Designing a small binder for a GNAT family protein

The surface covered by the binder ran from a methionine- and proline-bearing loop, along a helix with tyrosines and charged side chains, to neighboring loops and strands. It belonged to the target, a GNAT family protein from Alphaproteobacteria.

Target sequence: MDLTAPGLSNSVISLEPLSEAHREALRATDAVAHMWISMPAIQRGAGFDVYFDYMLRCAKDGTDYALAILDPRDNDRFVGVTAFLGPSRIHRRVGIGYTWIEESLRGKGVYDAIKLLMIQRAIKWGAKRIEWLIEAPNTHAIESIERRGAVREGVLRQYHKLADGTWVDVVVLSLLRDEANATIERLEEALATART

Starting minibinder, 81 residues: SMEEELRRLLARVEAVESSDDEEELDRISEEFQDLLEANADREYTDEENRLIYEISRLLMDKGNKKFFKFLRDFFRSLPFF

In silico complex, binder last:
Amino acid sequence: MDLTAPGLSNSVISLEPLSEAHREALRATDAVAHMWISMPAIQRGAGFDVYFDYMLRCAKDGTDYALAILDPRDNDRFVGVTAFLGPSRIHRRVGIGYTWIEESLRGKGVYDAIKLLMIQRAIKWGAKRIEWLIEAPNTHAIESIERRGAVREGVLRQYHKLADGTWVDVVVLSLLRDEANATIERLEEALATART
Amino acid sequence: SMEEELRRLLARVEAVESSDDEEELDRISEEFQDLLEANADREYTDEENRLIYEISRLLMDKGNKKFFKFLRDFFRSLPFF
Repeated sequence: MDLTAPGLSNSVISLEPLSEAHREALRATDAVAHMWISMPAIQRGAGFDVYFDYMLRCAKDGTDYALAILDPRDNDRFVGVTAFLGPSRIHRRVGIGYTWIEESLRGKGVYDAIKLLMIQRAIKWGAKRIEWLIEAPNTHAIESIERRGAVREGVLRQYHKLADGTWVDVVVLSLLRDEANATIERLEEALATART
Repeated sequence: SMEEELRRLLARVEAVESSDDEEELDRISEEFQDLLEANADREYTDEENRLIYEISRLLMDKGNKKFFKFLRDFFRSLPFF
């Protein structure tokens, strides 16, 4: 089973490999404004197209696999991005991150739908360990995945430099294959509740 | 000027055969990164941005590992995730 094929979907969202068809839709989102905050000189104009080309090339090289998030209830409109990061077949390990959705869809169970599809695919792909690196100020993202069963393993102190010159800690979380069924059940329950 | 330096870098990367000149690509990538860092605190013109994109695209197309490492270190720090 490949990480990104066959396509991933449920009644809430659909995921497909990021491609040239998504460039202008992603450019038009409010995500672009947030991208430029931490980037040095590239961020001042050309940075989006360099970033987009980089994401496409990572998928071609097999180092990271970015996915477009589409809303099947709104004509498959592009609404965000997520990614599988640094997959290792030998170590049966994969990261999940770079997840962003447009603000109008937040708080509606969409993040749980994305987590469910990504975790299920990682397990079918053969992952024994799934990991997240989340900046410490993003407490909602950290609490969200912890609540679903991920284990907080530690903190990488002053791991990222933000555009305003401040340094942030990064929290490391993991989910093991033997833990995944409970997490999947929690996510399925959350999604069933959100739909009603 | 930054624009003149960018044009020289573009010409150099355009002159490189993709598989044969790893050392020259590394030097171009290092000079490009240094130029961007030295100018990090000002806004760029449309032409400067166009040149930055073209140099970046060519370094990626030619598979320069040093440039990909720069991009990875940089993009892994985005605040989305």

All structures and outcomes here came from computation, not from experiment. Each step added mutations to the working design, the best one so far, and was judged against it. Mutated residues always belong to the binder, and the residues they touch belong to the target.

The first step was Y53R+F68P. Binder Y53, in the third helix, lay against target D49 and hydrogen-bonded to D53, while F68, in the fourth, rested on Y54 and R57. With these mutations, the binder's predicted hold loosened greatly, and they were dropped. No reliable bound arrangement emerged. Proline may have disrupted its helix, but the two effects could not be separated.

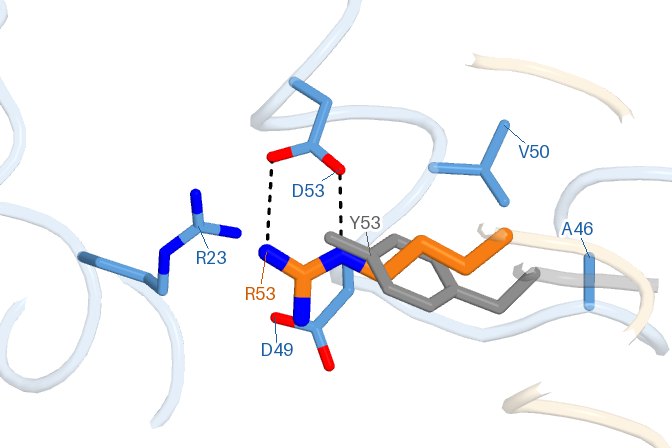
Y53R near target D49, V50 and D53, with the old side chain gray, the new one orange and target residues blue. Each close-up shows one of several predicted models, with close polar atoms joined by dashes; only those that persist from model to model count as bonds in the text.

Next came F74Y+F75L. F74 covered target S38, M39 and P40; F75 sat among M39, V50, Y51 and Y54, with a backbone hydrogen bond to Y98. Computed affinity was on par with the working design, which stayed. Y74 kept M39 and P40, and L75 kept M39, Y51 and Y54, suggesting that a smaller nonpolar residue could do much of the ring's job.

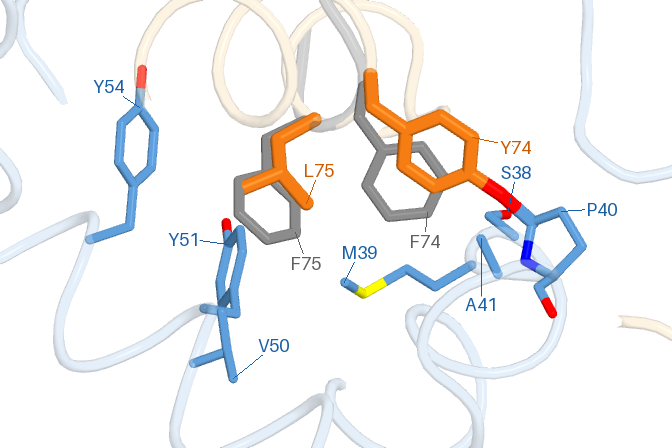
F74Y+F75L beside target M39, P40, Y51 and Y54.

F70Y+F75L paired the same leucine with a change at F70, which touched target I42. The variant was predicted to be an equivalent binder and was not kept. Y70 still met I42, and L75 lay against Y51, Y54 and Y98. Binder L71 and F74 gained target Y51, perhaps compensating for the smaller side chain.

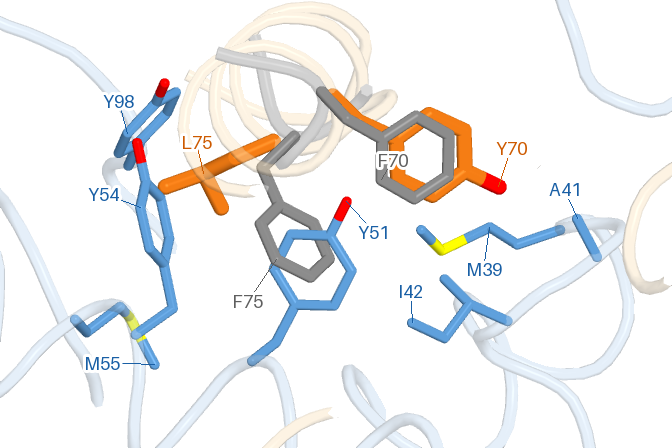
F70Y+F75L with target I42, Y51, Y54 and Y98.

Y44F+F68D altered Y44, a loop residue on target A41, and the ring resting on Y54 and R57. It produced weaker predicted binding and was discarded. F44 added I42, while D68 formed a salt bridge with R57 but left Y54. A charge pair was probably a poor substitute for nonpolar packing there.

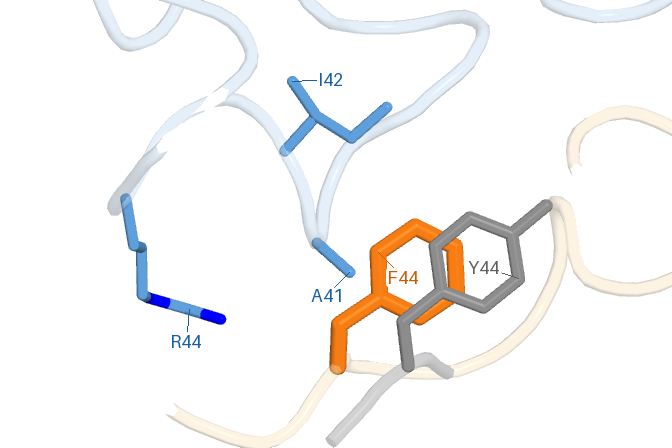
Y44F next to target A41, I42 and R44.

F68S+L78V changed that ring again, along with L78, which nestled against target M35, M39 and Y51. The modelled hold loosened, so the working design stood. S68 made no lasting contact, and V78 reached only M35 and S38. Lost packing at position 68 was again a plausible cause, though valine may have contributed.

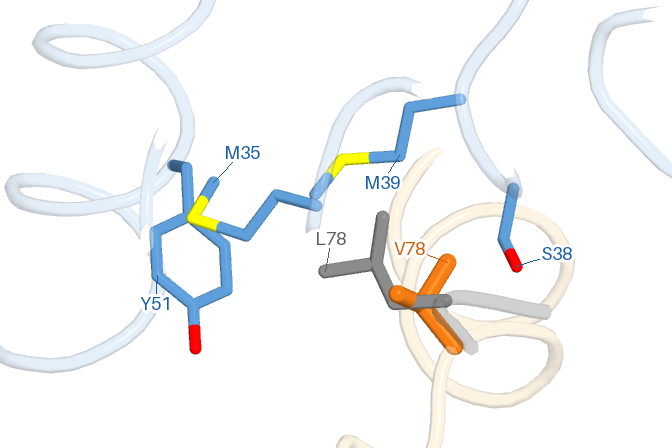
L78V among target M35, S38, M39 and Y51.

A40L+F81N replaced A40, which had a backbone hydrogen bond to target R44, and the terminal F81, which lay on G97 and T99. In silico, affinity matched the working design, and neither mutation was retained. L40 traded its bond for contact with A41, while N81 hydrogen-bonded to Y111 and, backbone to backbone, to T99. These bonds may have offset the lost ring.

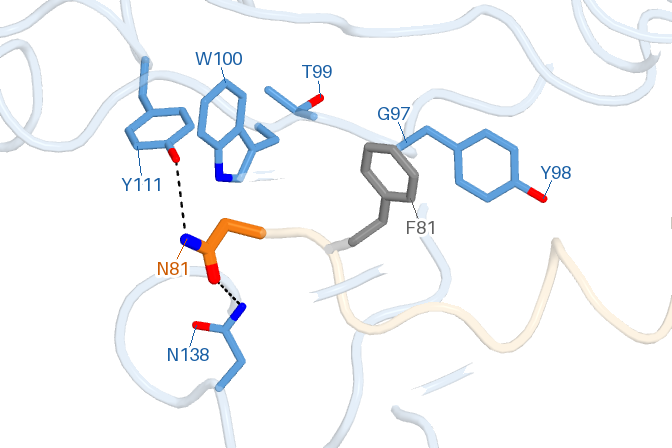
F81N near target G97, T99 and Y111.

In M60Y+F81T, the same terminal residue changed together with M60, which spanned target V50, D53 and Y54 and made a backbone hydrogen bond to R57. The variant was a far weaker binder in the prediction and was rejected. Y60 held only R57, and T81 merely grazed the region around T99. A bulky ring may have fitted position 60 badly, although the terminus lost packing too.

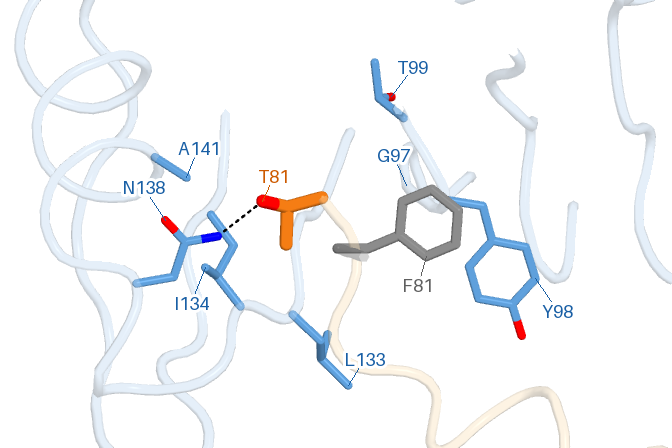
F81T with target G97, Y98, T99 and N138.

D41L+F81Y combined another replacement of F81 with one at D41, which only brushed target R44. Predicted binding was essentially unaltered, leaving the working design in place. L41 stayed peripheral, while Y81 leaned on Y111 and paired its backbone with that of T99. Asparagine had done likewise, so the terminus appeared to accept quite different side chains.

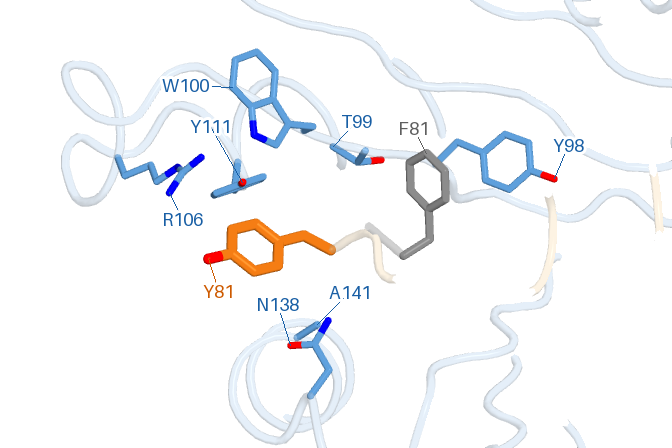
F81Y beside target T99, W100 and Y111.

F74V+P79T changed the ring over target S38, M39 and P40, and a proline that skimmed E135. The predicted hold tightened, and this became the working design. V74 touched just M39, T79 remained marginal, and binder L78 gained target S38, while binder N49 shifted from G45 to A46. These contacts did not clearly explain the gain; a smaller side chain or a freer backbone may have let the tail settle.

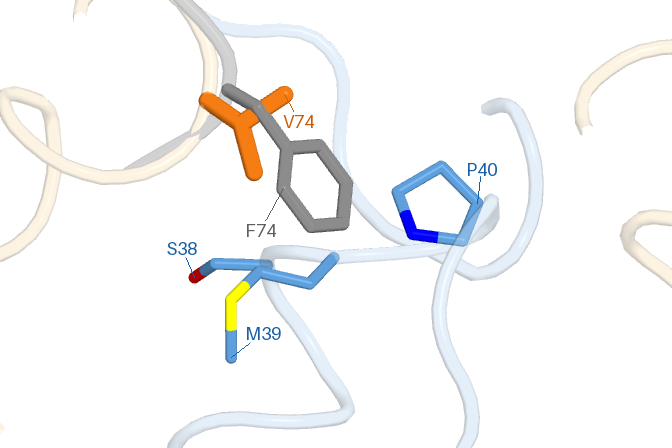
F74V against target S38, M39 and P40.

On this new background, S77H+L78M replaced S77, which met target H160, and L78, now against M35, S38 and Y51. Computed affinity was level with the working design, and the pair was set aside. H77 made only glancing contacts and M78 no steady ones. Gains elsewhere, including binder F70 on target I42, may have balanced those losses.

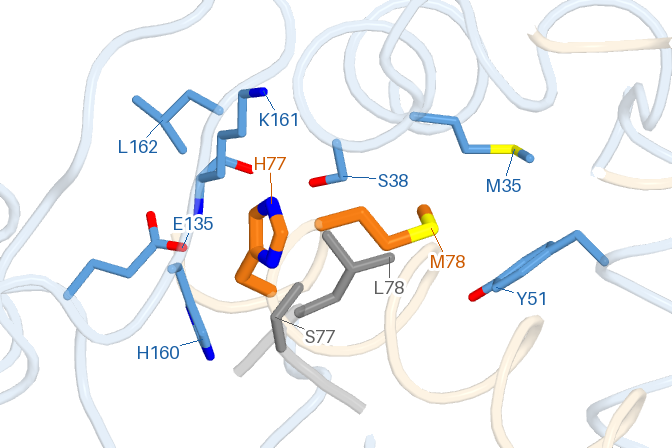
S77H+L78M near target M35, S38, E135 and H160.

N49F+F80R involved N49, on target A46, and F80, by then on T99. The variant was predicted to bind more weakly and was dropped. F49 spread over R44, G45 and A46, but R80 scarcely reached the target, and binder L36, Y44 and L78 each lost packing. The new ring may have displaced its neighbors, or the tail may have missed its phenylalanine.

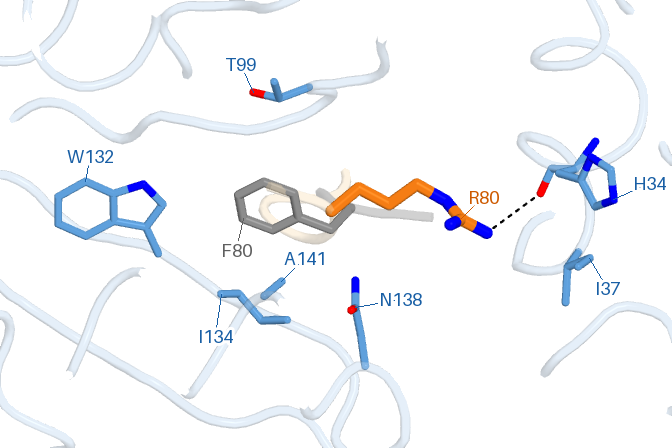
F80R with target T99, I134 and N138.

M60F+T79H exchanged the methionine lying across target V50, D53 and Y54, and a threonine that hardly touched Y98, I134 and E135. It gave weaker modelled binding and was not adopted. H79 settled on E135; F60 kept D53 and Y54 but lost V50 and the backbone bond to R57. As with tyrosine, an aromatic ring seemed awkward at position 60.

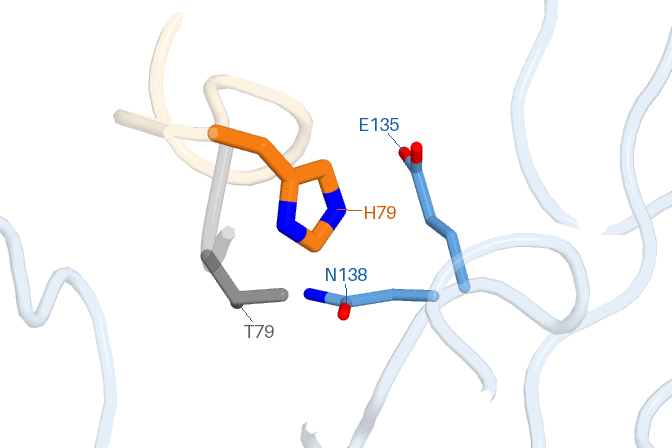
T79H near target E135 and N138, with the old binder laid onto the new pose.

M60I+F68L revisited that methionine and the phenylalanine on target Y54 and R57. The binder's computed hold tightened, and both mutations joined the working design. I60 contacted D53, Y54 and R57 and preserved the backbone bond, L68 kept Y54 and R57, and binder D61 added a backbone hydrogen bond to R57. Compact aliphatic residues probably suited the tyrosine ring and the arginine's hydrocarbon stem, though neither mutation was tested alone.

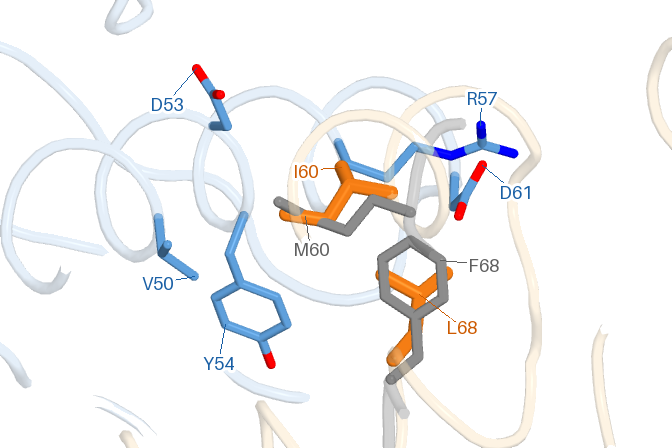
M60I+F68L against target D53, Y54 and R57.

G63E+R76L changed a loop glycine in faint contact with target R57 and an arginine that by then only skirted Y98 and H160. In silico, affinity declined sharply, and the pair was rejected. E63 made a salt bridge with R57, and L76 gained packing and a backbone bond with Y98, yet binder I60 lost D53 and binder D61 lost its bond to R57. Glycine allows backbone shapes that other residues resist, so replacing it may have strained the loop.

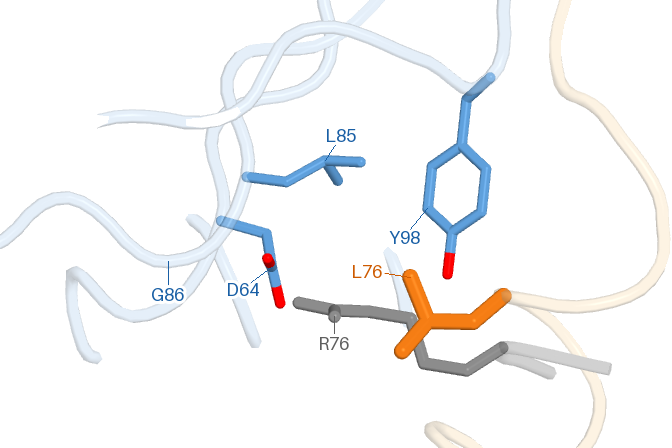
R76L beside target D64, L85 and Y98.

N49Y+K62W put large rings in place of N49, now on target G45, and K62, at the fringe of R57. The variant was a weaker predicted binder and was discarded. Y49 and W62 had the same partners as before, so contacts offered no explanation, although both rings tried at position 49 had accompanied a decline.

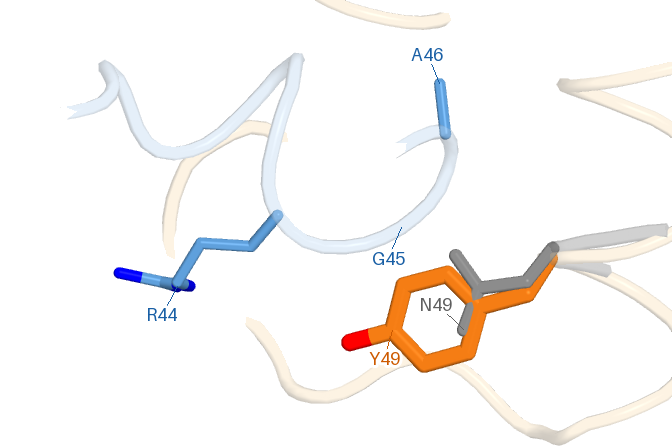
N49Y next to target R44, G45 and A46.

L78Y+T79R altered the tail, where L78 now only grazed target M35 and Y98, and T79 had no stable partner. It left modelled binding about the same and was not carried forward. Y78 covered S38, M39 and P40, hydrogen-bonding to the backbone of the first two, and R79 lay on Y98. The cost of ordering a flexible tail may have cancelled these gains.

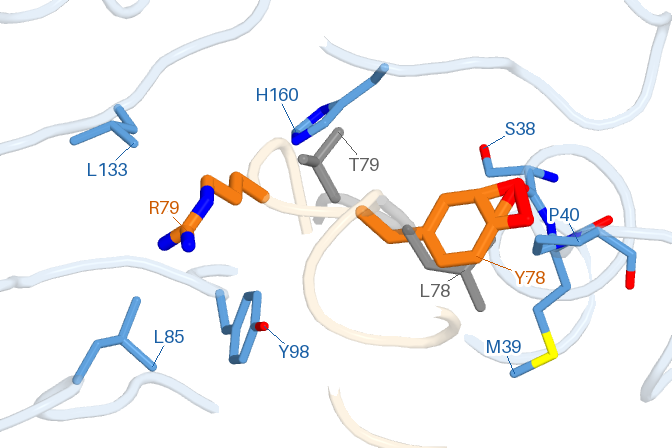
L78Y+T79R with target S38, M39, P40 and Y98.

L36F+D61E changed L36, which touched target A41, and binder D61, with its backbone bond to R57. The predicted hold was essentially unchanged, and the working design remained. F36 moved to I42, apparently an even nonpolar trade, and E61 kept the bond, as one would expect of a backbone interaction.

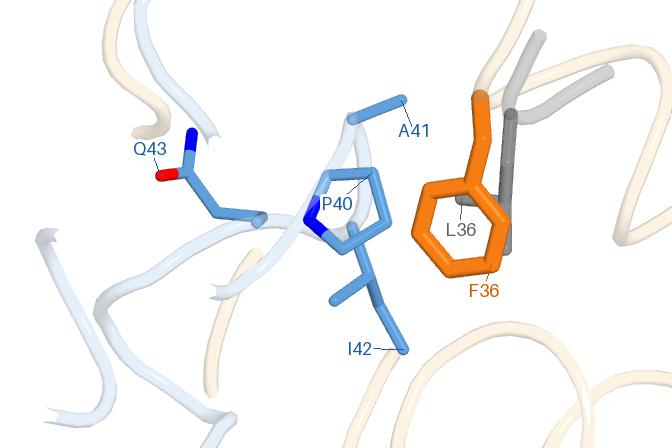
L36F near target A41 and I42.

R72K+S77D replaced R72, salt-bridged to target D64, and S77, against H160. Computed affinity was on par with the working design, which was kept. K72 lost the bridge and only brushed Y54, while D77 barely reached H160 and its surroundings. Neither original contact therefore seemed essential.

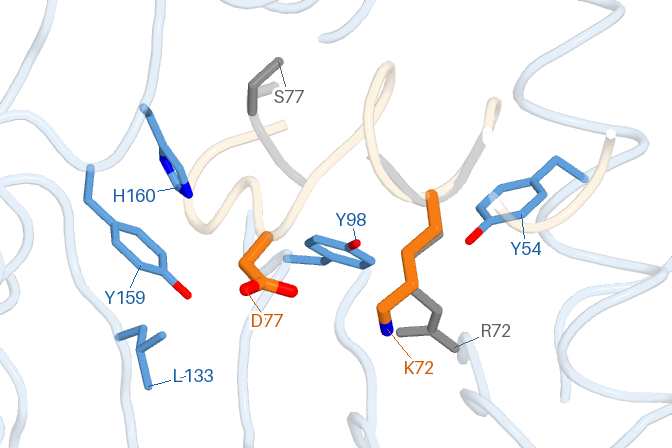
R72K+S77D near target Y54, Y98 and H160, with the old binder laid onto the new pose.

The best design overall carried M60I+F68L+F74V+P79T. It was predicted to bind far better than the starting design, with a confidently modelled interface.

Final sequence: SMEEELRRLLARVEAVESSDDEEELDRISEEFQDLLEANADREYTDEENRLIYEISRLLIDKGNKKFLKFLRDVFRSLTFF

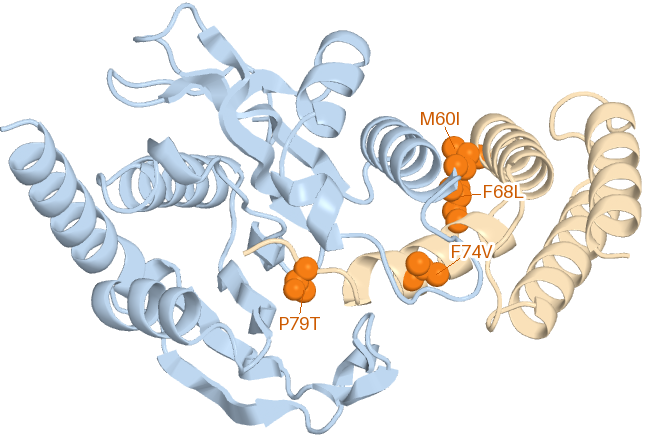
The whole final complex, with the target pale blue, the binder pale orange and side chains that differ from the start as orange spheres.

The predictions favored a binder that covered the target helix around V50, Y54 and R57 with nonpolar side chains. Binder positions 60 and 68 did best as isoleucine and leucine, alongside L71 and F75, with backbone hydrogen bonds from positions 60 and 61 to target R57. Leucine also served at 75. Binder I52, Y53 and S56 extended the interface along that helix, though their individual worth was not established. Valine at 74, against target M39, was favored together with threonine at 79, whereas extra tail contacts brought no dependable benefit.

The predictions argued against aromatic rings at binder positions 49 and 60, against proline, serine or aspartate at 68, and against G63E+R76L. Because mutations came in pairs, each warning about a single position remains an inference. Neither variant with a new salt bridge to target R57 improved predicted binding, so this surface appeared to reward closely fitting nonpolar residues more than added charge or bulk.